A binder for this site on a Flavobacteriaceae bacterium histidine kinase faced a mixed chemical surface. Aromatic and aliphatic side chains lay among lysines, glutamates and asparagines, so covering the nonpolar groups risked stripping water from their polar neighbors.

Target sequence: MNLLSKLIEKSAKILSNPEQDFEKRLVNLCNLFHKKISYYDWVGFYFSNFENKTLELNAFAGSPTDHKVIPFGKGVCGEVAVKNKSSIIPDVSIHENYISCNINVKSEIVVPIFYNKLNIGQIDVDSFTFNAFTEEDMLFLEEISKMVSKELNKVKK

Starting minibinder, 67 residues: QNLSFFDIYMVIIIVDYVNNGEVDESELSKLKKFFAKFNGTSPDDISDEDLKKFAEKALDFIKKLQQ

Folding the sequences together gives this model.
Amino acid sequence: MNLLSKLIEKSAKILSNPEQDFEKRLVNLCNLFHKKISYYDWVGFYFSNFENKTLELNAFAGSPTDHKVIPFGKGVCGEVAVKNKSSIIPDVSIHENYISCNINVKSEIVVPIFYNKLNIGQIDVDSFTFNAFTEEDMLFLEEISKMVSKELNKVKK
Amino acid sequence: QNLSFFDIYMVIIIVDYVNNGEVDESELSKLKKFFAKFNGTSPDDISDEDLKKFAEKALDFIKKLQQ
């Protein structure tokens, strides 16, 4: 079983733990990925505030960021919020709509979290390595996002 | 129409209600309280038909924000 397959199993256990608040479960996921995947230099979960048209940081691992609130349409995260598609940015220095949160970030992947086809949030991962992310990372994060959405269904009650 | 602030949990209850009505009694009560506040009325005064219309309008508004 490869690293990402092992992390899927561990993520399921973390997300289903009824003894921890949902936000703490997301923090534990961020810490797991940040620690186990060497090129995941920052990992965060944002959820949409549709009244304010913003993405709001819920959980993260890595260096603190000033981008706790990101307007729709701004930066890679803001683009994903309106385009409803995962985005891999191999080199942030040439991306026109990039919001610099850390000078050392070289590449980024953003994956939306869908609840019944509604884009309600996203997983954002930054790397200090150019071209760090592949389709394998995208599929992994998309599976994580589906698991998060299923757990949201259970905890809304 | 402007929707007041609501958290992500209210959004997903609205989605479940509109798509297939899969909400329990607690969630249905939350929906009625939420929309009654905007209409200046009691939750008990909202018909099932009106509640569905309110929820559909709210979801349509949210979807338009993602264009």
């Amino acid at each position: 079983m490869n690293l990402l397959s092992k992390l899927i199993e561990k993520s399921a256990k973390i997300l289903s733990n009824p003894e921890q608040d949902f936000e703490k479960r997301l923090v534990n996921l961020c810490n797991l990925f940040h620690k186990k995947i060497s090129y995941y230099d920052w990992v965060g979960f944002y959820f949409s505030n549709f009244e304010n048209k913003t993405l709001e940081l819920n959980a993260f691992a890595g260096s603190p960021t000033d981008h706790k609130v990101i307007p729709f349409g701004k930066g890679v995260c803001g683009e994903v919020a309106v385009k409803n598609k995962s985005s891999i940015i191999p080199d942030v220095s040439i991306h026109e709509n990039y919001i610099s949160c850390n000078i050392n970030v070289k590449s980024e992947i953003v994956v939306p979290i869908f609840y019944n086809k509604l884009n309600i949030g996203q997983i954002d991962v930054d790397s200090f390595t150019f071209n760090a992310f592949t389709e394998e990372d995208m599929l992994f994060l998309e599976e994580i996002s589906k698991m998060v959405s299923k757990e949201l269904n259970k905890v809304k009650k | 129409q402007n929707l007041s602030f609501f958290d992500i949990y209210m959004v997903i209850i609205i989605v479940d209600y509109v798509n297939n009505g899969e909400v329990d009694e607690s969630e249905l009560s939350k929906l009625k309280k939420f929309f009654a506040k905007f209409n200046g009325t009691s939750p008990d005064d909202i018909s099932d038909e009106d509640l569905k219309k309110f929820a559909e309008k709210a979801l349509d508004f949210i979807k338009k924000l993602q264009q």

All structures were computed, and every binding effect was a prediction drawn from them rather than a measurement. Each variant was compared with the parent sequence, the best design up to that point.

The first variant was I8Y/E27R/K63N/Q66R. Binder I8 had rested against target I120, E27 had formed a salt bridge with target K156, and Q66 had touched target F50 and N119. Against the parent sequence, the variant was predicted to bind more weakly. It could not be placed reliably on the target, so contacts offered no explanation.

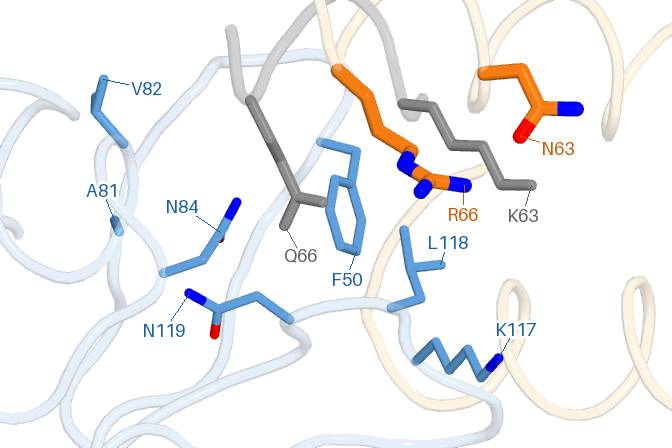
Q66R and K63N near target F50, L118 and N119, with old side chains gray, new ones orange and target residues blue. The close-ups each come from a single predicted structure, whose polar contacts are dashed; the text follows the consensus of the predictions, so the two can differ.

F5L/D16P/K63E/L65W altered binder D16, which hydrogen-bonded to target Y115, N116 and N153, and L65, which lay against target F50 and K53. The predicted affinity trailed that of the parent sequence by a wide margin. No dependable binding geometry emerged, though proline may have distorted helix 1 while removing those polar bonds.

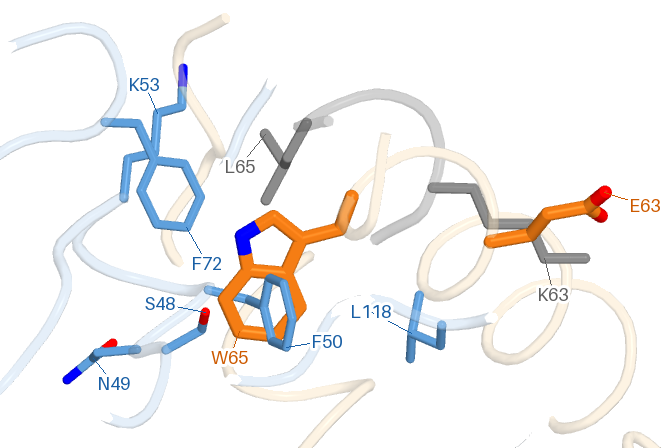
L65W and K63E, laid onto the earlier design's pose, near target F50, K53, F72 and L118.

In S4D/I13V/K30E/Q67P, only binder I13 had made substantial contact, with target K156. The modeled grip on the target loosened. V13 kept that contact and P67 settled against target V82, leaving the loss without an evident cause.

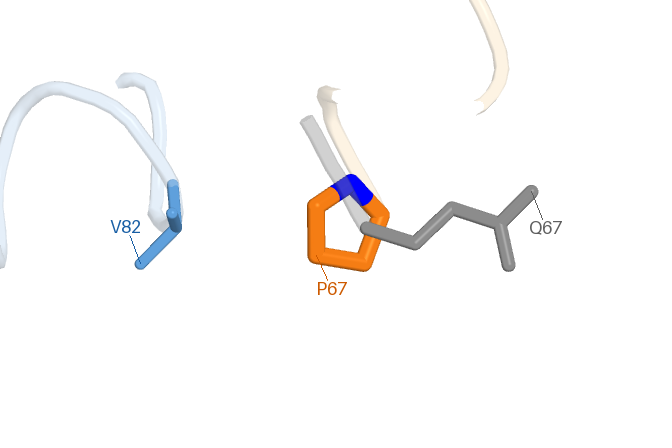
Q67P beside target V82.

L3F/Y9V/L65D/Q66M replaced binder Y9, which touched target L152 and K156, along with L65 and Q66, both against target F50. These replacements left predicted affinity about as it was, and none was retained. V9 no longer reached target L152, but D65 formed a salt bridge with target K53 and F3 met target E51. Gains and losses may have canceled.

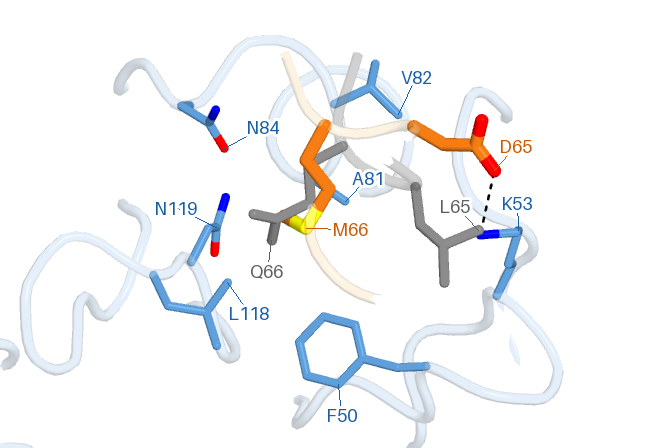
Q66M and L65D near target F50, K53 and N119.

I8L/I12L changed two helix 1 isoleucines, the first touching target I120 and the second target Y115, L152 and K156. The computed hold became far tighter, and this variant became the parent sequence. Both leucines kept those partners, while L8 added target F47 and L12 added target I120. Leucine branches farther from the backbone and favors helices more than isoleucine does, which probably improved the fit to this nonpolar patch. Neither replacement was tested alone.

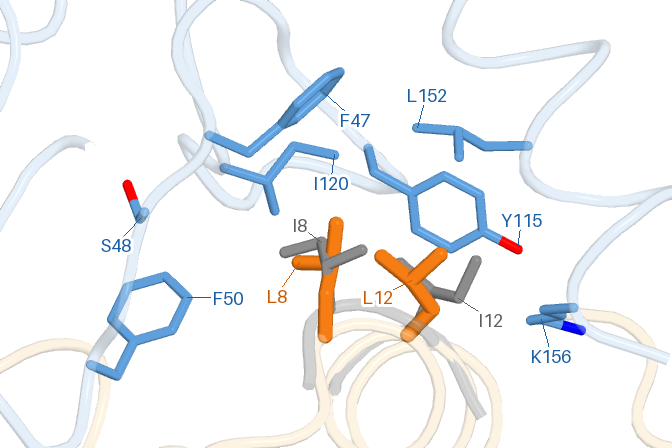
I12L and I8L among target F47, Y115, I120 and L152.

F6L/E27M replaced binder F6, which grazed target E51, and E27, which paired with target K156 and K157. This binder was predicted to underperform the parent sequence badly. Its placement was uncertain, but methionine cannot form salt bridges, making lost charge pairing a plausible cause.

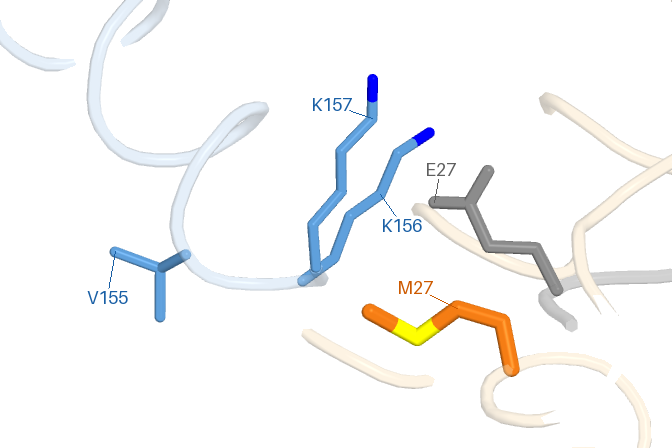
E27M near target V155, K156 and K157.

G21E/D24S involved binder loop residues in marginal contact with target N116 and K157, respectively. Relative to the parent sequence, weaker binding was predicted. S24 had no lasting contact, binder N19 lost its hydrogen bond to the target N116 backbone, and binder E27 lost its salt bridge to target K157. The original loop may have helped position these neighbors.

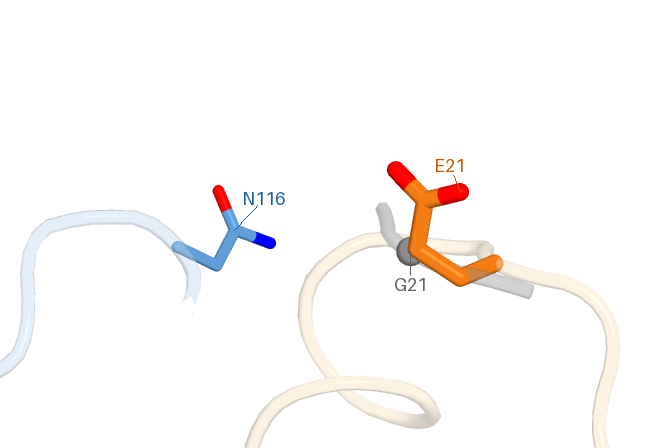
G21E beside target N116.

V11I/V15Y enlarged two binder valines, the first against target F50 and the second against target Y115, N116 and L118. Computed affinity fell far below that of the parent sequence. Both new residues kept those partners, but binder L12 left target L152, and binder D16 and N19 lost hydrogen bonds to target N116. The added bulk probably displaced helix 1.

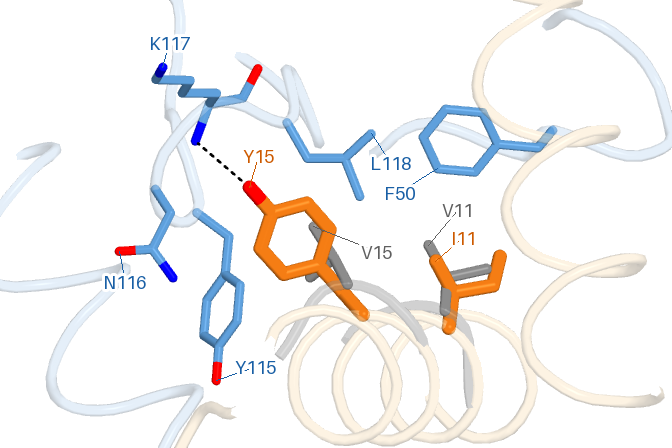
V15Y and V11I near target F50, Y115, N116 and L118.

Before N2S/F5M/D7R/I62M, binder N2 and D7 lacked stable contacts, F5 brushed target E51, and I62 rested on target F50 and L118. The predicted grip tightened, and all four replacements were carried forward. S2 hydrogen-bonded to target E23, M5 lay against target F22 and E23, and M62 kept its predecessor's partners. Closer engagement of the binder's N-terminus may have outweighed two lost hydrogen bonds to target N116.

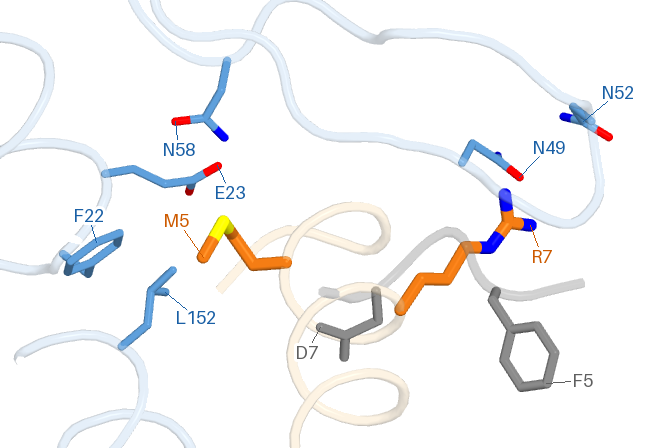
F5M and D7R near target F22, E23, N49 and N52, with the old binder laid onto the new pose.

S4I/G21K/F38K/K64S changed binder S4, which skimmed target E23, E56 and N58, and three residues without persistent contacts. The combination improved predicted affinity and became the parent sequence. I4 nestled against target F47, E56 and N58, while binder K38 and R7 formed salt bridges with target E51 and E56, respectively. K21 and S64 stayed off the interface. Added nonpolar burial and charge pairing plausibly both contributed.

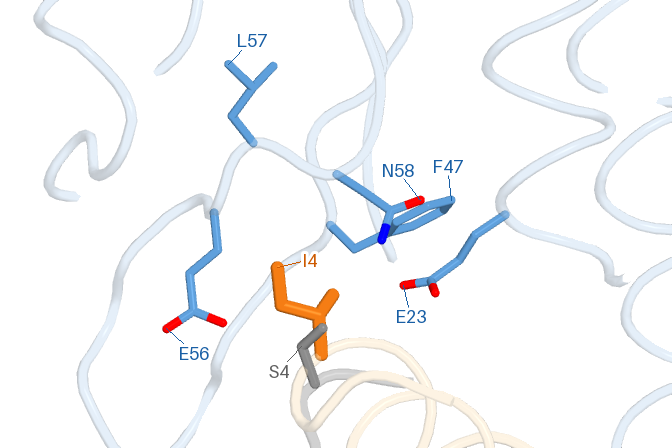
S4I near target F47, E56 and N58.

Y9E/V11I/E27K/Q66H altered binder Y9, against target V155 and K156; V11, against target F50; E27, paired with target K156; and Q66, bonded to the target N119 backbone. The modeled hold was looser. Although H66 found hydrogen bonds to target A81 and N84, E9 lost target V155, and K27 brought a positive charge close to target K156. Repulsion there probably contributed.

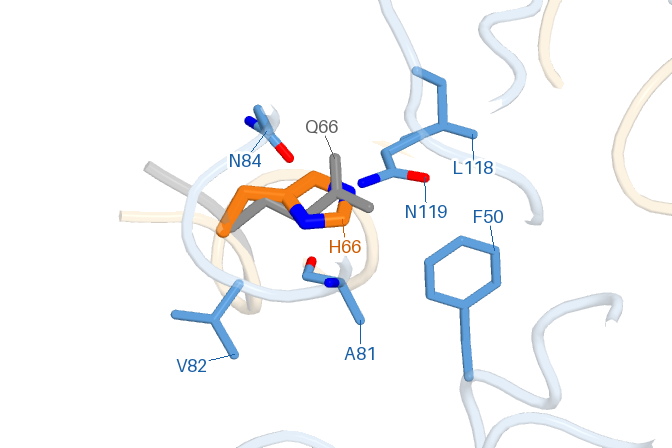
Q66H near target A81, N84 and N119.

S2N/Y9E/L12S/I13Y replaced binder S2, bonded to target E23, and three helix 1 residues around target K156. The variant underperformed the parent sequence in the prediction. N2 and E9 made no lasting contacts, and S12 retained target Y115 and L152 but lost I120 and K156. A small polar serine likely covered this patch less well than leucine.

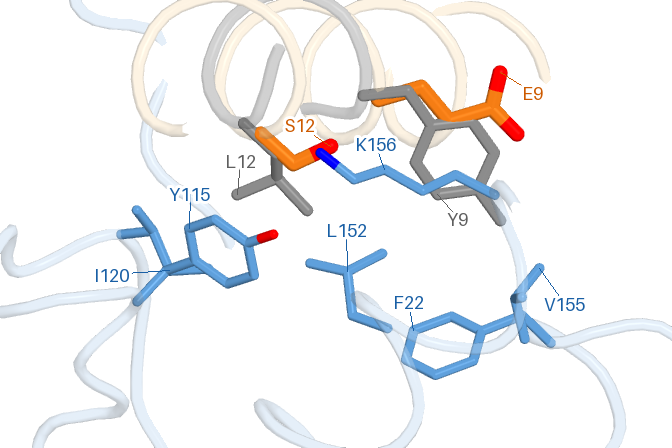
L12S and Y9E near target Y115, I120, L152 and K156.

In D16S/K38R/L59I/Q67H, binder D16 and K38 had paired with target K156 and E51, L59 had touched target L118, and Q67 had engaged target V82, K83 and N84. Compared with the parent sequence, the variant was expected to bind more weakly. S16 still hydrogen-bonded to target Y115 and H67 to target V82, but the other contacts disappeared. The cost may have been spread across all four positions.

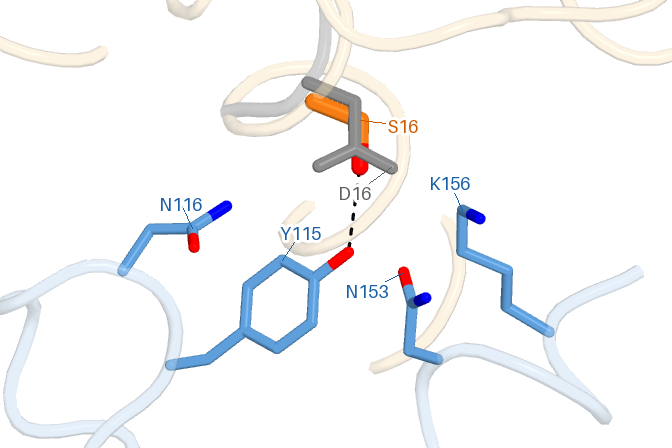
D16S near target Y115, N116, N153 and K156.

I4E/L8Y/Y9E/K30R changed binder I4 and L8, which shared target F47, and Y9, beside target V155 and K156. Its modeled affinity lagged far behind that of the parent sequence. E4, E9 and R30 held no stable contacts, Y8 lost target I120, and binder S2 and M5 disengaged from target E23. Added charge and bulk probably disrupted the nonpolar face of helix 1.

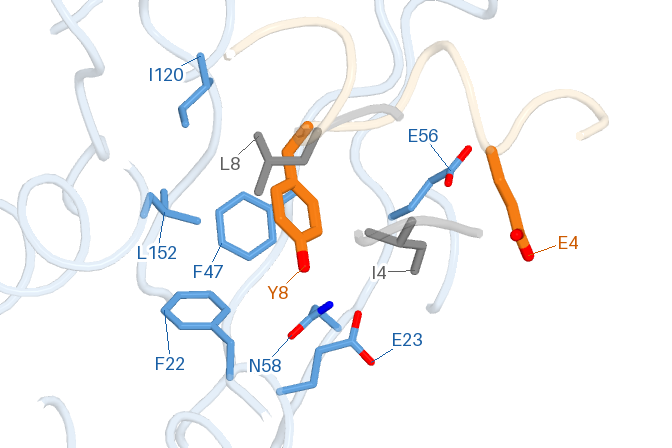
L8Y and I4E near target F47, E56, I120 and L152.

M5Q/R7K/V15K/E27M replaced binder M5, against target F22 and E23; V15, against target Y115 and N116; and R7 and E27, paired with target E56 and K156. The computed grip slackened. K15 gained a hydrogen bond to the target N116 backbone, but Q5, K7 and M27 made only glancing contacts. Losing two salt bridges and the methionine packing likely outweighed that gain.

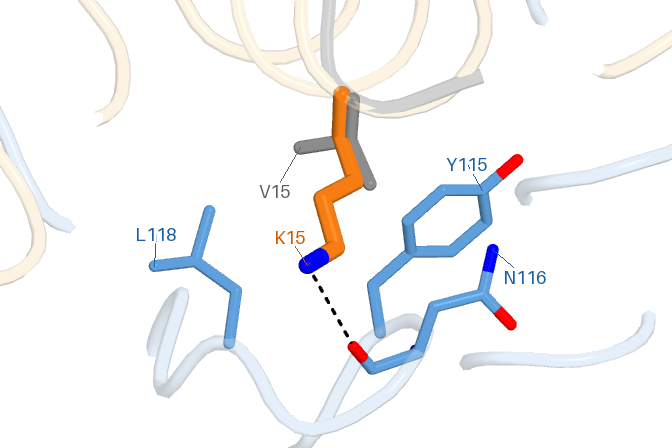
V15K near target Y115, N116 and L118.

S2N/Y9F/E27D/Q66N altered binder residues that contacted target E23, V155, K156 and N119, respectively. Together, the replacements weakened predicted affinity. F9 kept its partners and N66 added hydrogen bonds, but N2 lost the bond to target E23 and D27 lost the salt bridge. Aspartate, one methylene shorter than glutamate, may have lacked the reach.

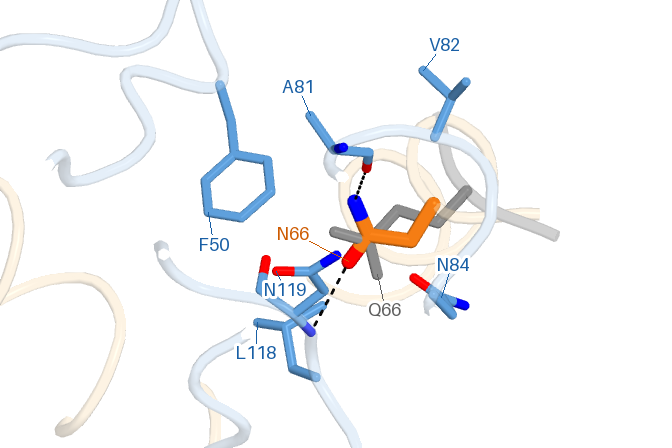
Q66N near target A81, N84 and N119.

The best design overall combined I8L/I12L, N2S/F5M/D7R/I62M and S4I/G21K/F38K/K64S. It was predicted to bind far better than the starting sequence, with a confidently modeled interface.

Final sequence: QSLIMFRLYMVLIIVDYVNNKEVDESELSKLKKFFAKKNGTSPDDISDEDLKKFAEKALDFMKSLQQ

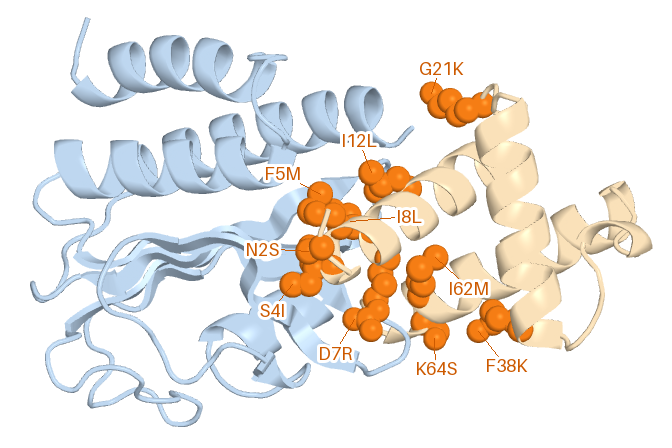
The final complex, with the target pale blue, the binder pale orange and side chains that differ from the start as orange spheres.

The predictions favored a largely aliphatic face on binder helix 1: leucines at 8 and 12 over target F47, Y115, I120 and L152, flanked by I4 and M5, with compact valines at 11 and 15. Binder F61, M62 and L65 covered target F50. Around this core, they favored binder D16 and E27 opposite target K156, binder R7 and K38 opposite target E56 and E51, and binder S2 hydrogen-bonded to target E23.

Because replacements came in groups, individual preferences remained inferences. Still, every variant that replaced binder E27 was predicted to bind more weakly, even when the charge was kept. The predictions also disfavored combinations placing tyrosine at binder position 8 or 15, acidic residues at 4 or 9, serine at 12, or proline or serine at 16.